Interviewer: What is the target, and where does the binder sit?

Designer: It is a DUF1877 family protein from Paenibacillaceae. The binder, a nanobody, is modelled against a site of helices, loops and a strand, mixing acidic and hydrophobic side chains. All structures and binding outcomes here are computed, not measured.

Interviewer: The target sequence is: MSSEMINSSYYVGFEGEPELTLIYENLNDRYELRLWNGYFETLLDCMFEQVTDQSGILYEYSIYEGWYEESPWEIKNIKEAIQLFKSFDATKLTEDRVKVSKNIIATLPALASDIVTFLEQAITNGNRVFIVYE

The starting nanobody is: EVQLLESGGGEVQPGGSLRLSCAASGFTFSRHIMSWYRQAPGKQREWVSMIYSGGRTEYAESVKGRFTISRDNAKNTLYLQMSSLRAEDTAVYYCAKSRGGSTLVLGLYWGQGTLVTVKP

Predicted starting complex, target first:
């Protein structure tokens, strides 16, 4: 018997806009974190300025490959991805950057935290994690 | 090379209407969030409206109900339909391209602008 554990709260209100899903599976369960792709890209843009080493997810995002080119796309180094999303620091955002999309920006700390939790759960179980872009 | 060319500005009476256009080239228009900004003399540039790649729209409170943003992905063109114009709408209006699907005000590329003047 299998089940699905789906968190889609970060997609609510974005009907018709591109969706991005983080997925891992074990033998009996499937886990999904579904979000509006714009949240993901906004979060990555914030972190792009906050880190000096642009590898893995940030690299693929910067050249529009990875999950944009092949979906599902595997996160090969989950520990690296965890450290990336842990590095997000909302206090480093300037007012000029947040002026336009205040509600979206305000959601990013919770989203980054939920991504970290999702990835930590996957690595604890030895699961592979994929990004699905549609 | 990215190019954004605004047009449609001019003089109009209070209560009048104008339609601004922005012709875009040099990037995959349909993938980008597009926006309008404006700058009145002596003031900082302010956000007016944005339209997401999937068609979702947002407006500054000062223009809600009077302005309508739209896009034609087949023509690589962004539009701003302005109605019920007021003196405080007088500004140079700028088309802006985001980096992609991100809403962050970072890496925006700007057009040259088109002047809208609302005369008494």
């Amino acid at each position: 018997m299998s089940s699905e554990m789906i968190n889609s709260s970060y997609y609510v209100g974005f009907e018709g806009e591109p969706e991005l899903t983080l997925i891992y599976e074990n033998l009996n369960d499937r886990y999904e974190l579904r979000l509006w792709n714009g949240y993901f890209e906004t979060l990555l843009d914030c972190m792009f300025e906050q880190v000096t080493d642009q590898s893995g997810i940030l690299y693929e995002y910067s050249i529009y490959e990875g999950w944009y080119e092949e979906s599902p796309w595997e996160i090969k180094n989950i520990k690296e991805a965890i450290q990336l999303f842990k590095s997000f620091d909302a206090t480093k955002l300037t007012e000029d950057r947040v002026k336009v999309s205040k509600n979206i920006i305000a959601t990013l700390p919770a989203l980054a935290s939920d991504i970290v939790t999702f990835l930590e759960q996957a690595i604890t179980n030895g699961n592979r994690v994929f990004i699905v872009y549609e | 090379e990215v190019q954004l060319l605004e047009s449609g500005g001019g003089e109009v009476q209070p209560g009048g209407s104008l339609r601004l256009s922005c012709a875009a080239s040099g990037f995959t228009f349909s993938r980008h969030i597009m926006s309008w900004y404006r700058q009145a003399p002596g003031k900082q540039r302010e956000w007016v409206s944005m339209i997401y790649s999937g068609g979702r729209t947002e407006y500054a409170e000062s223009v809600k109900g009077r302005f309508t943003i739209s896009r034609d992905n087949a023509k690589n063109t962004l539009y701003l339909q302005m109605s019920s114009l007021r003196a405080e709408d007088t500004a140079v209006y700028y088309c802006a391209k985001s980096r992609g699907g991100s809403t962050l005000v970072l890496g925006l590329y700007w057009g040259q602008g088109t002047l809208v003047t609302v005369k008494p």

Numbering runs sequentially along each chain, not by an antibody scheme. We start with G101S and S102Y in the binder's third binding loop, CDR3. G101's backbone hydrogen-bonds to target E41, while S102 touches target E41 and bonds to target D45. Would this variant be preferred?

Designer: No, the start is predicted to bind better and remains the baseline, our best design so far. The variant has no reliable placement, so contacts cannot explain the loss or single out either swap.

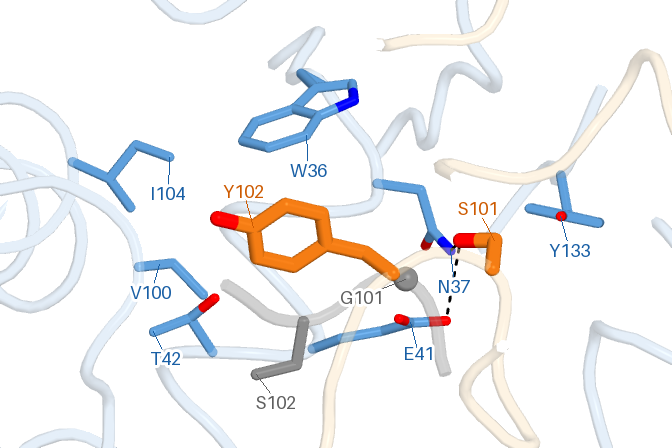
G101S and S102Y near target N37, E41 and T42, with old side chains gray, new ones orange and target residues blue. Each close-up shows one of several predicted models, with close polar atoms joined by dashes; the text follows the consensus of the predictions, so the two can differ.

Interviewer: In CDR3, L104 lies against target T42, D45, C46 and R97, and L106 against target E49. Does L104F with L106Y gain or lose affinity?

Designer: It loses predicted affinity, and its position is uncertain. The two rings may fit less easily than the leucines, though either could be responsible.

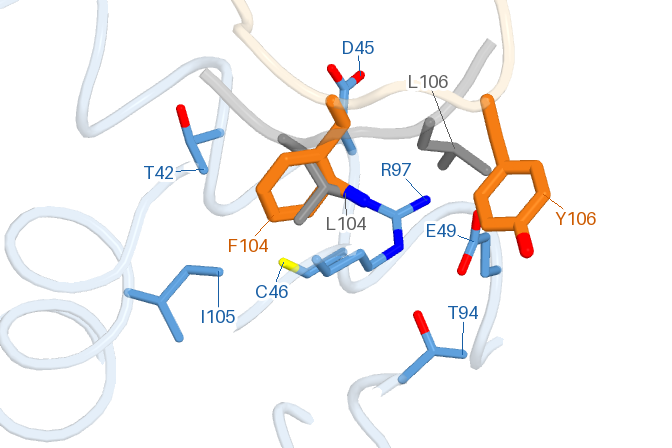
L104F and L106Y near target D45, C46, E49 and R97.

Interviewer: Binder S53, in CDR2, only grazes target E17 and P18. Before I order S53Y, does it hurt binding?

Designer: Yes, predicted binding suffers. No dependable pose emerges, so a lack of room for tyrosine is only a guess.

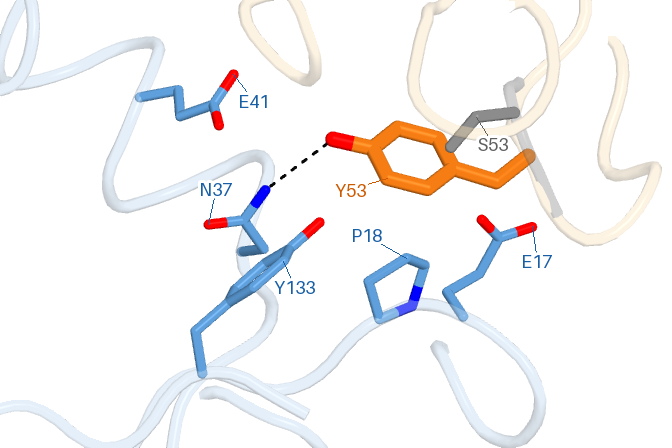
S53Y near target E17 and P18.

Interviewer: CDR2's R56 rests on target F14, hydrogen-bonds to target G13's backbone, and uses its own backbone to bond to target E17. Would R56H be preferred?

Designer: Yes, it is predicted to bind better and joins the baseline. Histidine keeps those contacts and adds packing and a side-chain hydrogen bond with target E17, which probably explains the gain. Binder Y52 also trades target I104 for target F14.

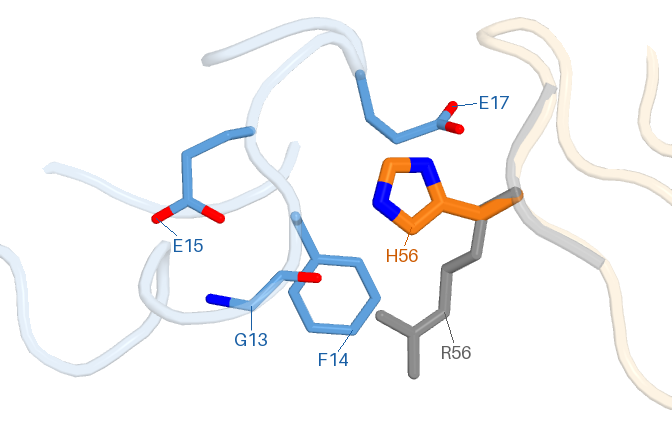
R56H near target G13, F14 and E17.

Interviewer: That Y52, also in CDR2, now sits against target F14, E17 and W36. Does Y52I gain or lose affinity?

Designer: It loses a great deal of predicted affinity, with no convincing placement. Branched isoleucine probably cannot replace a flat ring against two aromatic neighbours.

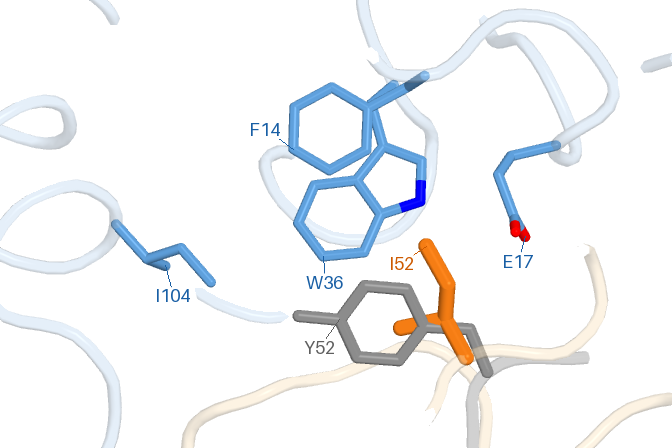
Y52I near target F14, E17 and W36.

Interviewer: CDR3's G100 just brushes target E41 and Y64. Would G100E hurt binding?

Designer: Yes, modelled binding weakens. The glutamate hydrogen-bonds to target N37 and Y133 but sits near negatively charged target E41. Meanwhile, binder H56 loses target G13 and F14, and binder G55 loses its bond to target E17. Repulsion and the loosened CDR2 may outweigh the new bonds.

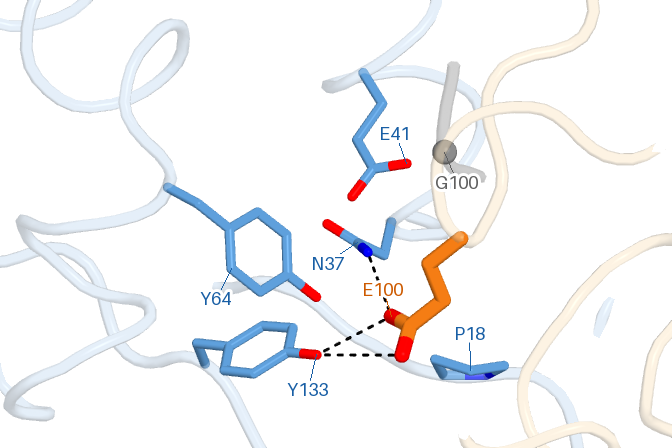
G100E near target N37, E41 and Y133.

Interviewer: In CDR3, R99 forms a salt bridge with target D45, and V105 leans on target R97. Would R99K with V105I beat the baseline?

Designer: No, the baseline is expected to bind better. The binder shifts, its lysine scarcely reaches target D45, and its isoleucine meets target V98. Binder T103 also loses its backbone bond to target T42. Losing the bridge may matter, but these conservative swaps cannot be judged separately.

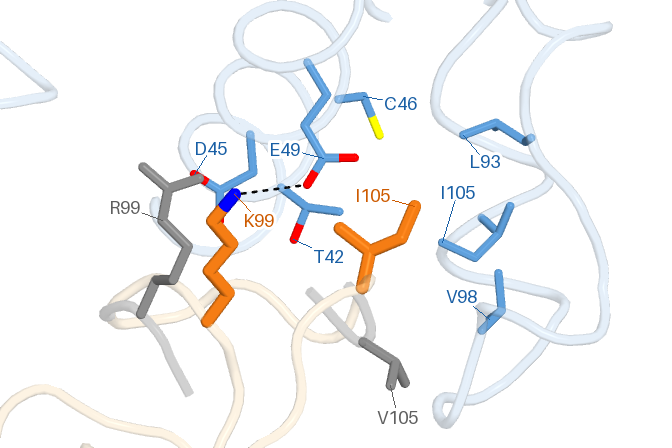
R99K and V105I near target T42, D45 and V98.

Interviewer: Back in CDR2, Y52 contacts target F14, E17 and W36, and G54's backbone bonds to target E17. Does Y52Q with G54E gain or lose affinity?

Designer: Computed affinity falls sharply, and no trustworthy pose appears. Removing the ring could suffice, as Y52I suggests, though an acid near target E17 may contribute.

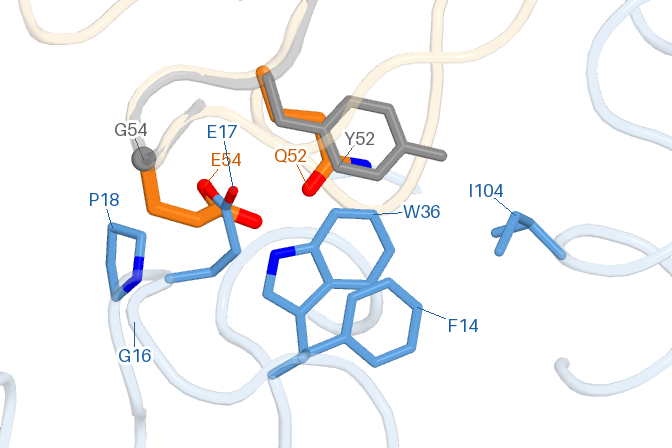
Y52Q and G54E, laid onto the earlier design's pose, near target F14, E17 and W36.

Interviewer: Binder G101 offers just its backbone bond to target E41. Before G101D goes on the order sheet, does it hurt?

Designer: No, it greatly helps predicted binding and is carried forward. Aspartate keeps that bond and adds one to target N37, while binder I33 gains contact with target W36. A well-placed hydrogen bond seems to outweigh the like charge of nearby target E41.

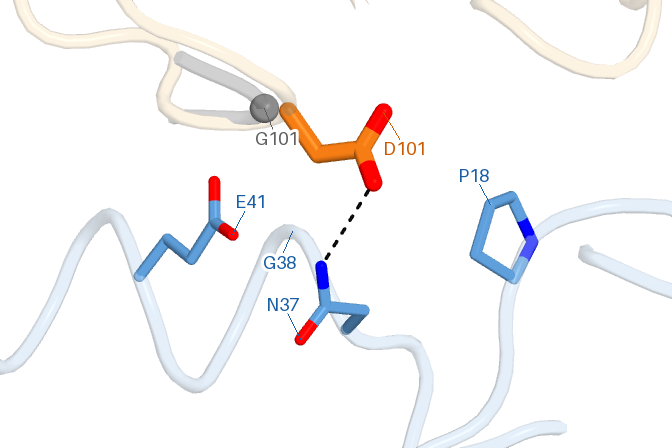
G101D near target N37, G38 and E41.

Interviewer: Binder H56 touches target F14 and bonds to target G13 and E17. Would H56N be preferred?

Designer: No, predicted binding is about equal, so histidine stays. Asparagine gives up target G13 and F14, bonds to target E15's backbone, and keeps the contacts with target E17. The side-chain bond to that glutamate, which arginine lacks here, may be what counts.

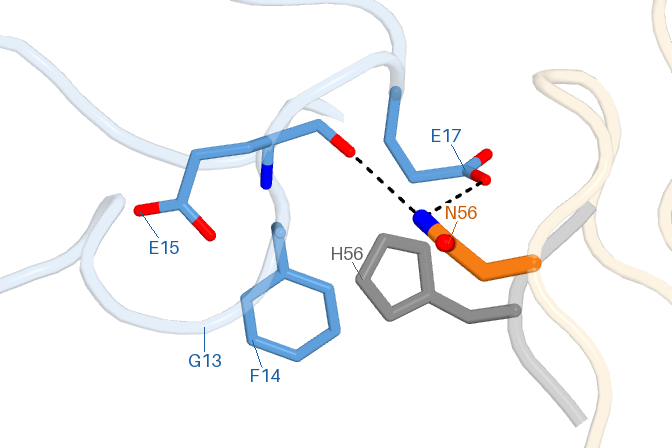
H56N near target G13, F14, E15 and E17.

Interviewer: CDR3's T103 bonds to target T42 through both side chain and backbone, and pairs backbones with target K99. Does T103F gain or lose affinity?

Designer: Neither; computed affinity is essentially unchanged, and the baseline stands. The ring nestles among target residues including W36, V98, V100, I104 and L108, but of those bonds only the backbone one to target T42 survives. Added packing plausibly offsets the lost bonds.

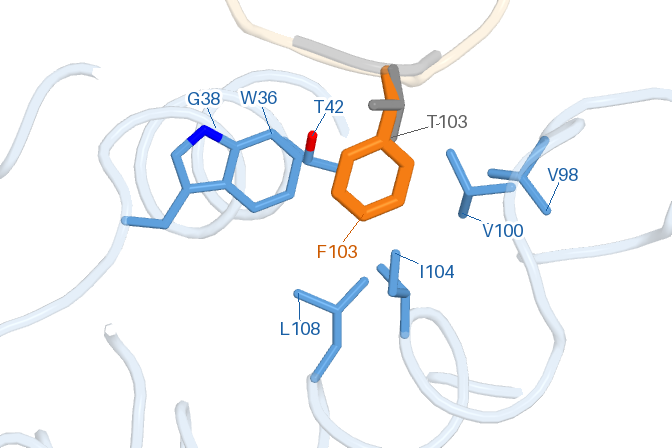
T103F near target W36, T42, V100 and I104.

Interviewer: I33, in CDR1, touches target W36. Would ordering I33L cost any binding?

Designer: No, it is predicted to be essentially neutral, and isoleucine stays. Leucine makes no lasting target contact, suggesting this one contributes little.

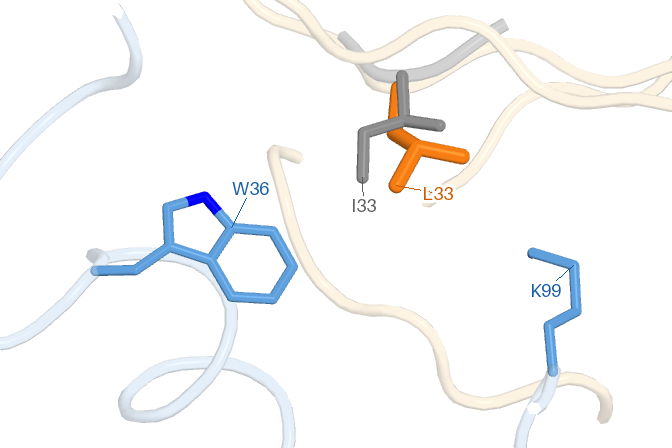
I33L near target W36 and K99.

Interviewer: Binder S102 has packing and a backbone bond with target E41, plus a hydrogen bond to target D45. Would S102R be preferred?

Designer: No, the baseline is predicted to bind far better. Arginine lies against target Y64 in a shifted pose. Binder R99 loses its salt bridge, and binder D101 and T103 lose backbone bonds to target E41 and T42, respectively. A small residue here probably lets the loop sit close to the helix.

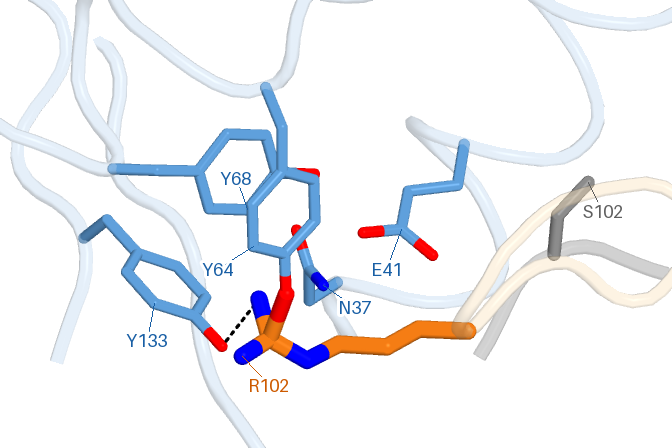
S102R near target E41 and Y64, with the old binder laid onto the new pose.

Interviewer: In CDR3, T103 bonds to target T42 and K99, while G107 has no consistent target contact. Does T103L with G107T gain or lose affinity?

Designer: It gains predicted affinity, and both swaps enter the baseline. Leucine gives up the side-chain bond but keeps both backbone bonds, unlike phenylalanine, and packs against target W36, K99 and I104. The new threonine touches target D45, and binder S35 and L108 engage target K99. More packing with those backbone bonds intact may explain it, but neither swap earns the credit alone.

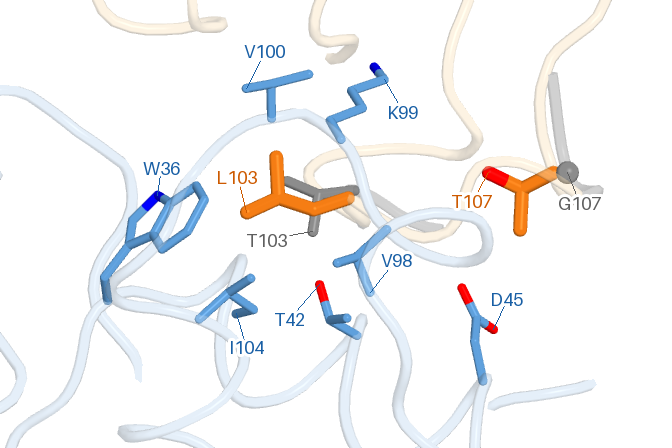
T103L and G107T near target W36, D45, K99 and I104.

Interviewer: Binder D101 now touches target W36 and bonds to target N37 and E41, close to the latter's negative charge. Does D101G hurt binding?

Designer: Yes, predicted binding suffers badly, so aspartate stays. Glycine retains only the backbone bond to target E41, and binder S35 loses target K99. Aspartate's contacts again appear worth more than any repulsion costs.

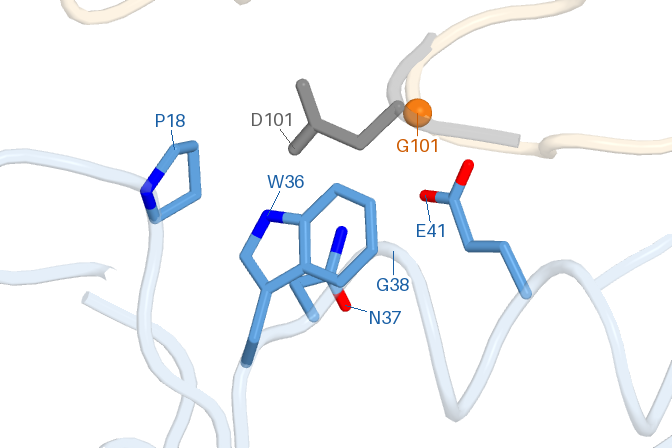
D101G near target W36, N37 and E41.

Interviewer: CDR1's R31 now has no stable target contact, and CDR3's L104 touches target D45 and R97. Would R31Y with L104W be preferred?

Designer: No, neither design is predicted to bind better, so the baseline holds. Tyrosine finds no steady partner, while tryptophan also reaches target C46, E49 and V98. A large ring apparently fits there, though the pair brings no net benefit.

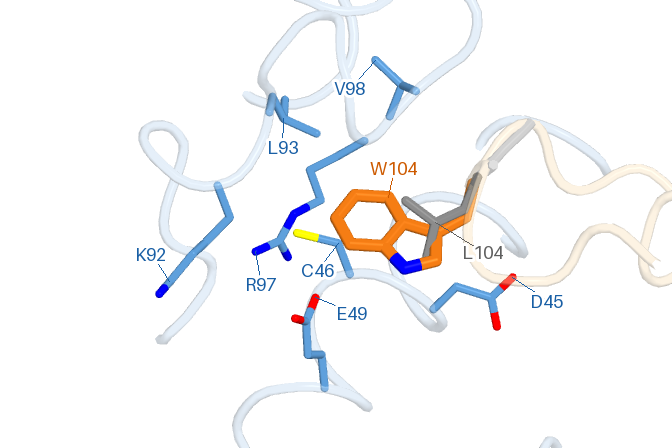
L104W near target D45, C46, E49 and R97.

Interviewer: Which design is best overall?

Designer: The one carrying R56H, G101D, T103L and G107T, which is predicted to bind far better than the start, with a confidently modelled interface. Its sequence is: EVQLLESGGGEVQPGGSLRLSCAASGFTFSRHIMSWYRQAPGKQREWVSMIYSGGHTEYAESVKGRFTISRDNAKNTLYLQMSSLRAEDTAVYYCAKSRGDSLLVLTLYWGQGTLVTVKP

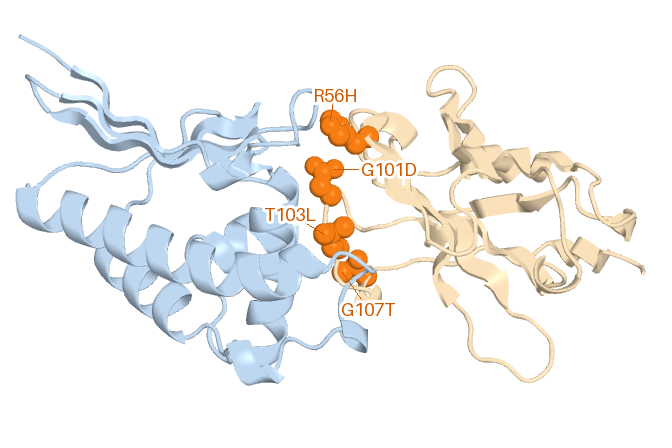
The whole final complex, target pale blue and binder pale orange, with side chains that differ from the start as orange spheres.

Interviewer: So what does this target want from a binder?

Designer: The predictions favor an interface carried by CDR2 and CDR3. In CDR2, that means an aromatic ring at 52 against target F14 and W36, and histidine or asparagine at 56 bonding to target E17. In CDR3, they favor aspartate at 101 reaching target N37, with arginine at 99 and a small polar residue at 102 holding target D45. Leucine at 103 and threonine at 107 are favored as a pair, adding packing while preserving backbone bonds.

They disfavor removing the ring at binder position 52, bulk at 53 or 102, glutamate at 100, and the paired swaps L104F with L106Y and R99K with V105I. Extra contacts alone do not ensure better predicted binding, especially when they displace existing hydrogen bonds.